Substitutions in an antibody Fv against a bacterial DUF3630 family protein

The target, a DUF3630 family protein: MGVDHSQSIYLPMSYELVDEVLESWCSAHQLQVSTEYKGEPVRSIQIVGARHSKIQIWVDPVSPAGIVSVHLWDYHSQRKEFSGPVDDLNTLLEEAYQLATKWLDRPKGNR

The starting Fv, numbered sequentially along each chain: VH: EVQLVESGGGLVQPGGSLRLSCAASGFTSSDSVTHWVRQAPGKGLEWVASINLDDGETSYADSVKGRFTISADTSKNTAYLQMNSLRAEDTAVYYCARHPVGGGRPAGPFLHYWGQGTLVTVSS VL: DIQMTQSPSSLSASVGDRVTITCRASQSVYSFLAWYQQKPGKAPKLLIYSASILQSGVPSRFSGSRSGTDFTLTISSLQPEDFATYYCQQHVTAIYTFGQGTKVEIK

Every structure and binding outcome here comes from computation, not from experiment.

The first variant carries light-chain Y96K and is predicted to associate with the target less readily than the parent, the starting Fv. In CDR-L3, Y96 only grazes target R79, and the lysine variant cannot be placed reliably. A positive charge beside an arginine is a plausible liability, though losing the ring may matter as much.

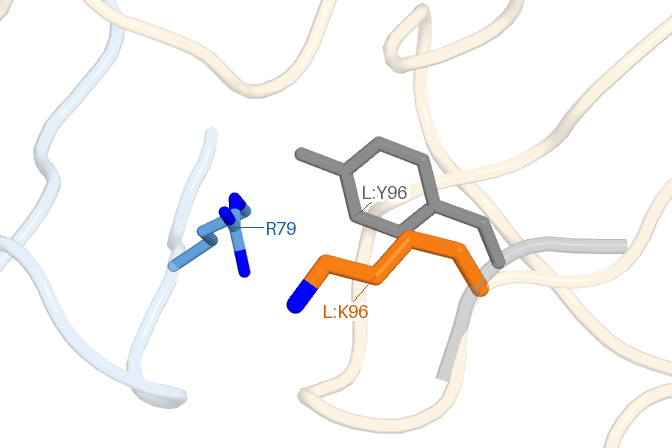
Light-chain Y96K near target R79, with the old side chain gray, the new one orange and target residues blue. The close-ups each come from a single predicted structure, whose polar contacts are dashed; the discussion ignores those that don't recur across predictions.

The binder bearing heavy-chain A107L and light-chain S31G/F32P is predicted to engage the target less tightly than the parent does. In the parent, A107 of CDR-H3 skims target W58. In CDR-L1, S31 hydrogen-bonds to target E81 through backbone and side chain, and F32 lies against target W58, H71, R79 and K80. The new pose is uncertain. Proline could hardly cover the same surface as phenylalanine, but the three substitutions cannot be judged separately.

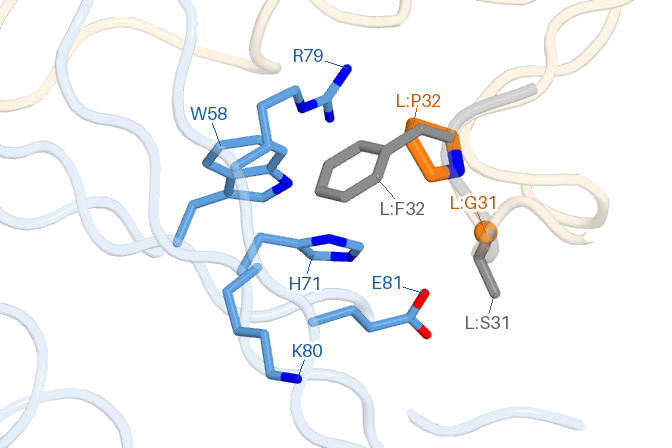
Light-chain S31G/F32P with target W58, H71, R79, K80 and E81.

Heavy-chain D55Q leaves predicted binding essentially where it was. In CDR-H2, the aspartate forms salt bridges with target K108 and R111, whereas glutamine hydrogen-bonds to R111 and the backbone of target H52. The charge seems dispensable, perhaps because water competes for these partners.

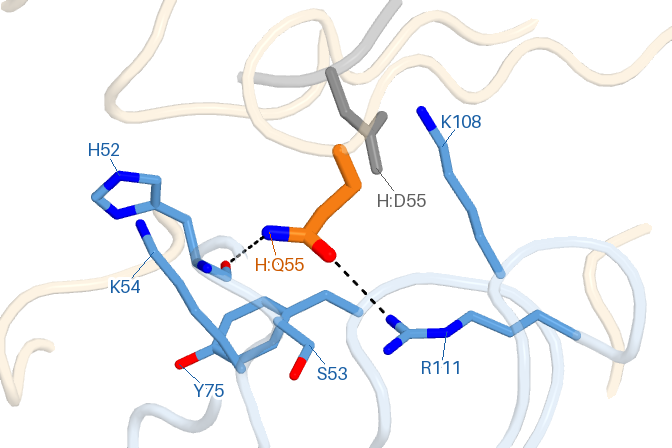
Heavy-chain D55Q with nearby target residues, including H52, K108 and R111.

After light-chain S31R, predicted binding deteriorates. Serine's hydrogen bonds with target E81 give way to an unresolved pose. Arginine might seem a natural partner for glutamate, but light-chain R66 already pairs with E81, and there may be no room for another long, positive side chain.

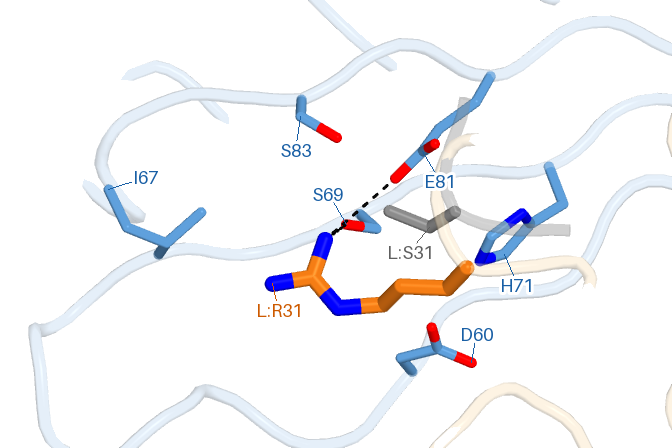
Light-chain S31R with nearby target residues, including D60, H71 and E81.

The light-chain Y96S variant is expected to associate less readily than the parent. The glancing contact with target R79 is again replaced by an uncertain pose. Serine is neutral, so repulsion cannot explain both results at this position. The tyrosine may instead support the neighboring loops.

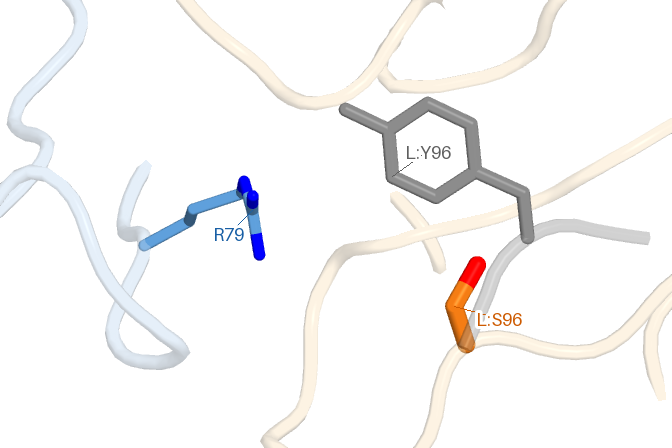
Light-chain Y96S near target R79.

With light-chain S31K, the binder is modelled to hold the target less tightly than the parent does. No dependable pose emerges to replace serine's bonds to target E81. Lysine and arginine agree, suggesting that length, positive charge or both are unwelcome here.

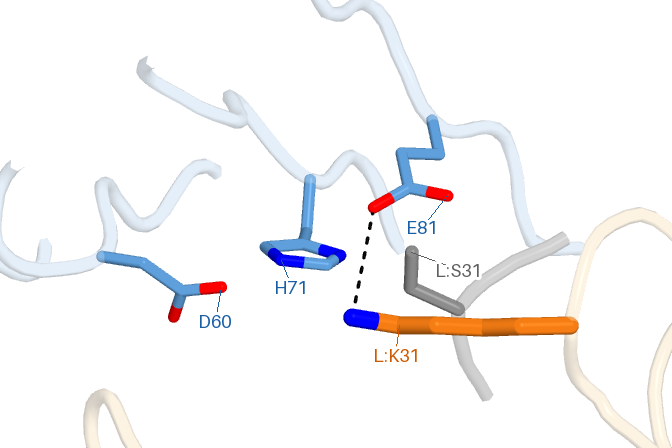
Light-chain S31K with target D60, H71 and E81.

Heavy-chain D55F moves predicted binding neither up nor down to any real degree. Phenylalanine cannot make the salt bridges to target K108 and R111, and its own contacts are uncertain. Since an acid, an amide and an aromatic ring fare alike, this position probably contributes little. The aspartate stays.

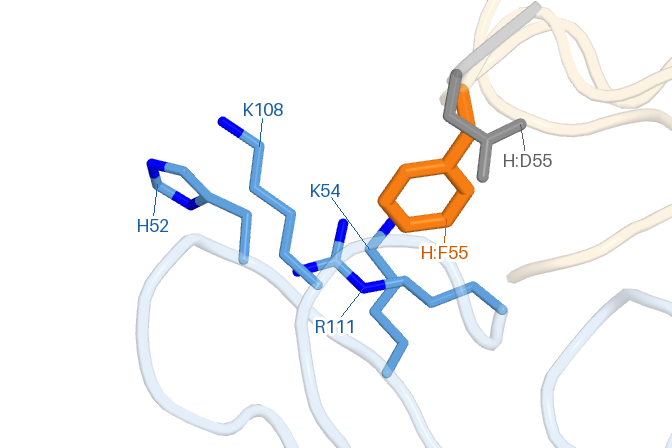
Heavy-chain D55F with target H52, K54, K108 and R111.

Following light-chain Q55Y, predicted binding improves. In CDR-L2, glutamine hydrogen-bonds to target E40, while tyrosine rests against that residue. A broad, rigid ring may cover this target loop better than a flexible amide, even at the price of a hydrogen bond. This variant becomes the parent.

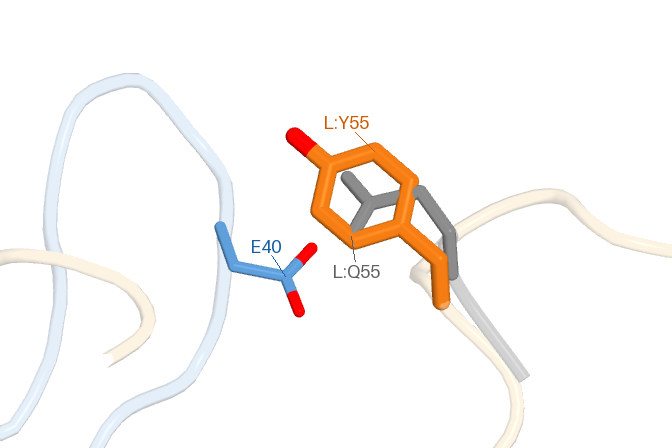
Light-chain Q55Y beside target E40.

The variant combining heavy-chain G108P with light-chain S56D/T93A is predicted to associate far less readily than the parent. Beforehand, the backbone of G108 in CDR-H3 hydrogen-bonds to target Q56, S56 in CDR-L2 bonds to target E40, and the backbone of T93 in CDR-L3 bonds to target R79. Afterward, the pose is undetermined. Proline restricts the backbone and lacks an amide hydrogen, and aspartate would bring like charge toward E40. Either could hurt, but no substitution is isolated.

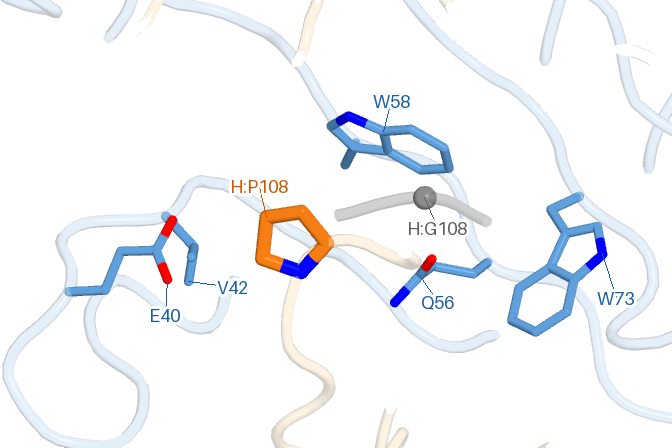
Heavy-chain G108P with target E40, V42, Q56, W58 and W73.

Heavy-chain N52G pushes predicted binding downward. This CDR-H2 asparagine hydrogen-bonds to the backbone of target Y75 and leans on target H76, whereas glycine makes no lasting contact. The short polar side chain appears to anchor the loop, which glycine may also loosen.

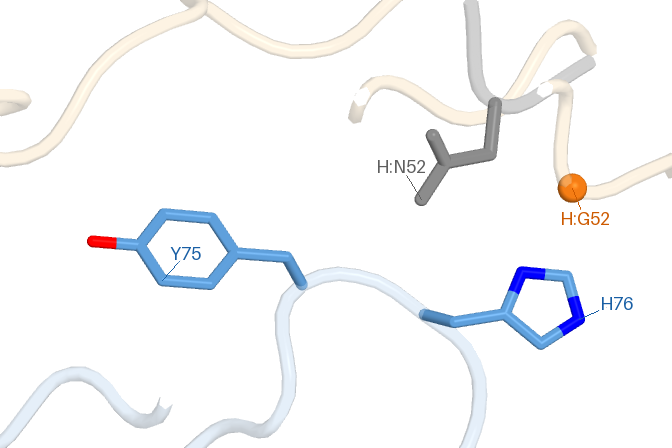
Heavy-chain N52G with target Y75 and H76.

With light-chain H91F, binding is computed to improve. Both residues at this CDR-L3 position hydrogen-bond to target R79 through the backbone, so their direct contacts do not explain the gain. However, light-chain Y96 now also hydrogen-bonds to R79, suggesting that the more hydrophobic ring helps arrange the loop around the arginine. H91F is carried forward.

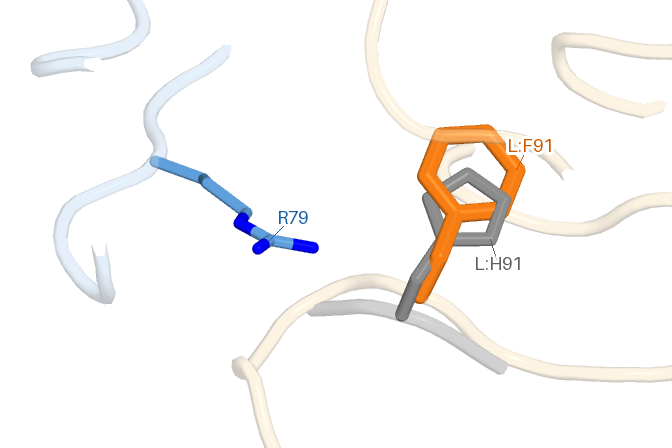
Light-chain H91F beside target R79.

The light-chain F32Y variant is predicted to associate far less readily than the parent. Phenylalanine sits against target W58, H71, R79, K80 and E81. Tyrosine adds hydrogen bonds to H71 and the K80 backbone but loses W58. Elsewhere, heavy-chain E57 reaches target K108, while light-chain S50 loses its bond to target D60 and light-chain I53 leaves target M13 and S63. Accommodating the hydroxyl apparently shifts the light chain, so new hydrogen bonds need not mean a better fit.

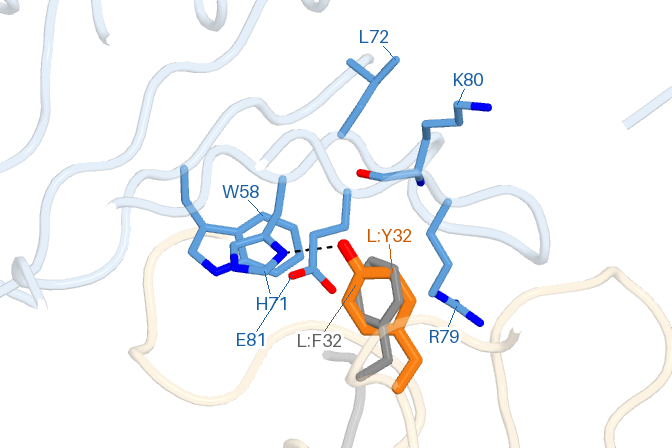
Light-chain F32Y with target W58, H71, L72, R79, K80 and E81.

The binder bearing heavy-chain V101H and light-chain S31G is expected to engage the target more tightly than the parent does. In CDR-H3, valine contacts target W73 and Y75, whereas histidine just brushes target Y37. Glycine keeps the backbone bond to target E81 while giving up serine's side-chain bond. The gains lie elsewhere: heavy-chain D31 pairs with target K54, heavy-chain F110 meets target W58, and light-chain Y49 bonds to target E40, though some packing on target M13, R79 and E81 is lost. The interface seems to resettle, and neither substitution can be credited alone. Both are kept. Light-chain position 31 evidently can do without a hydroxyl, so smallness may be what counts.

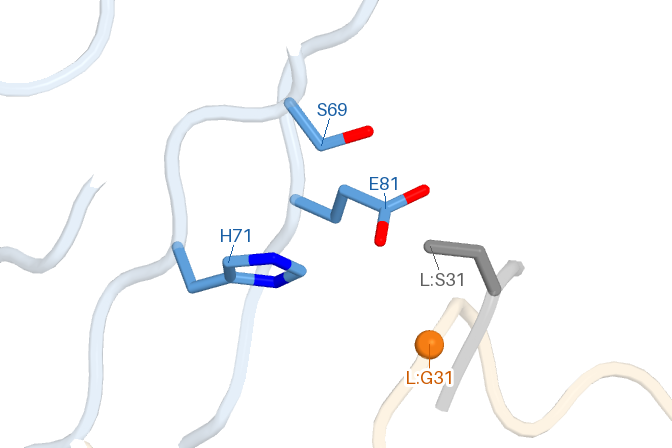
Light-chain S31G with target S69, H71 and E81.

Heavy-chain G108S sends predicted binding sharply downward. The glycine backbone bonds to target Q56, and the serine variant has no trustworthy pose. Even a small side chain may crowd this site or disfavor a backbone shape that glycine allows. That would also fit the earlier variant containing G108P.

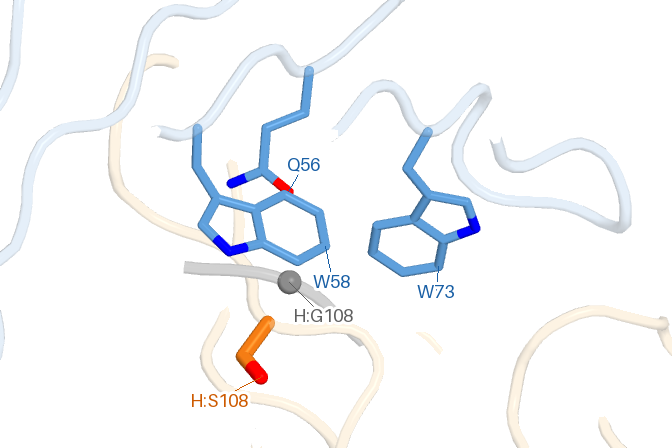
Heavy-chain G108S with target Q56, W58 and W73.

After heavy-chain P106T/H112N and light-chain Y30E, predicted binding improves. In CDR-H3, threonine keeps proline's contact with target Y37 and its backbone bond to target Q56, and adds a backbone bond to target S44, which heavy-chain R105 relinquishes. Position 112 makes no consistent target contact before or after. In CDR-L1, glutamate turns tyrosine's hydrogen bond with target K80 into a salt bridge and bonds to the backbone of target E81, despite that residue's like charge. Heavy-chain H101 now rests on target W73 and Y75, and the heavy-chain G104 backbone bonds to Y75, while the recent heavy-chain D31 and F110 contacts disappear. The salt bridge and a reseated CDR-H3 are both plausible causes. All three substitutions enter the parent.

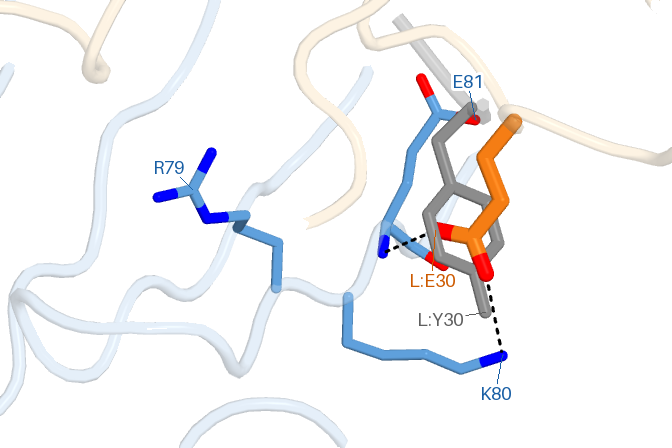
Light-chain Y30E with target R79, K80 and E81.

The light-chain S56Y variant is predicted to associate about as readily as the parent. Serine hydrogen-bonds to target E40 through backbone and side chain. Tyrosine gives up those bonds and lies against E40 and target P41, while light-chain Y55 gains a bond to E40. The exchange appears even, and serine is retained.

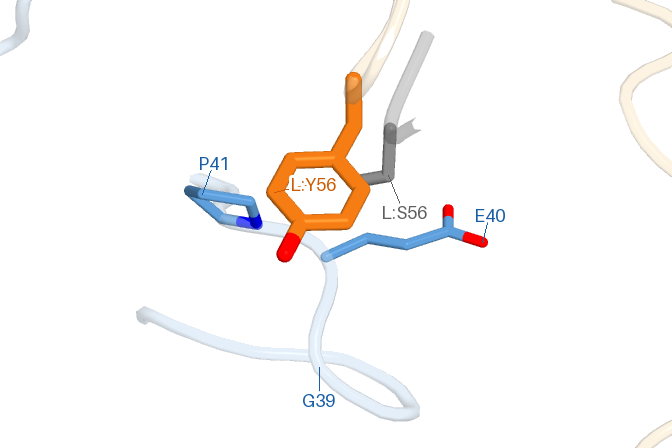
Light-chain S56Y with target G39, E40 and P41.

The binder bearing heavy-chain R105F and light-chain Y96W is predicted to engage the target far less tightly than the parent does. In CDR-H3, arginine lies along target S34 and Y37, but phenylalanine makes only marginal contact with target V42, S44, Q56 and W58. Tryptophan lacks tyrosine's hydroxyl and loses the bond to target R79. Light-chain I53 picks up target S63, but heavy-chain V33, D55 and G103 lose contacts with target W73, H76 and Q46, respectively. This suggests a displaced heavy chain, though either substitution could be responsible.

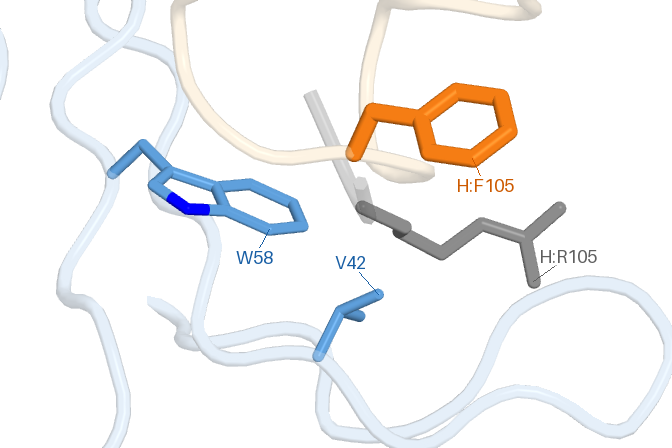
Heavy-chain R105F with target V42 and W58, the old binder laid onto the new pose.

The best design overall therefore carries heavy-chain V101H/P106T/H112N and light-chain Y30E/S31G/Q55Y/H91F. Its interface is modelled with confidence, and it is predicted to bind far better than the starting Fv.

Its sequence: VH: EVQLVESGGGLVQPGGSLRLSCAASGFTSSDSVTHWVRQAPGKGLEWVASINLDDGETSYADSVKGRFTISADTSKNTAYLQMNSLRAEDTAVYYCARHPHGGGRTAGPFLNYWGQGTLVTVSS VL: DIQMTQSPSSLSASVGDRVTITCRASQSVEGFLAWYQQKPGKAPKLLIYSASILYSGVPSRFSGSRSGTDFTLTISSLQPEDFATYYCQQFVTAIYTFGQGTKVEIK

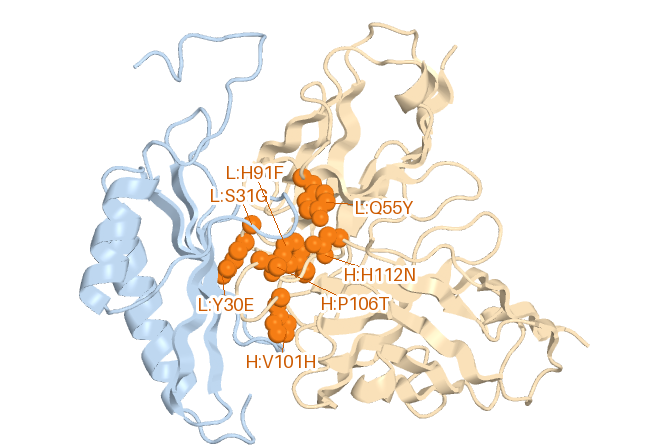
The final complex, with the target pale blue, the binder pale orange and side chains that differ from the start as orange spheres.

Against target W58, H71 and R79 through E81, the predictions favor a plain aromatic ring at light-chain 32, with a small residue at 31. Around target R79, they favor phenylalanine at light-chain 91 and tyrosine at 96. Target E40 suits a tyrosine at light-chain 55, with serine or tyrosine at 56. Glutamate at light-chain 30 complements target K80, although it is supported only in combination.

On the heavy chain, the predictions favor a CDR-H3 that covers target Y37, W58, W73 and Y75 and offers backbone hydrogen bonds to target S44, Q46 and Q56. Glycine at 108 appears especially important, while histidine at 101 and threonine at 106 are supported only as parts of groups. Asparagine at heavy-chain 52 holds the loop containing target Y75 and H76, whereas heavy-chain 55 is permissive.

The predictions argue against long positive side chains at light-chain 31, a hydroxyl on the ring at light-chain 32, replacing light-chain Y96, removing the side chain at heavy-chain 52, and adding one at heavy-chain 108.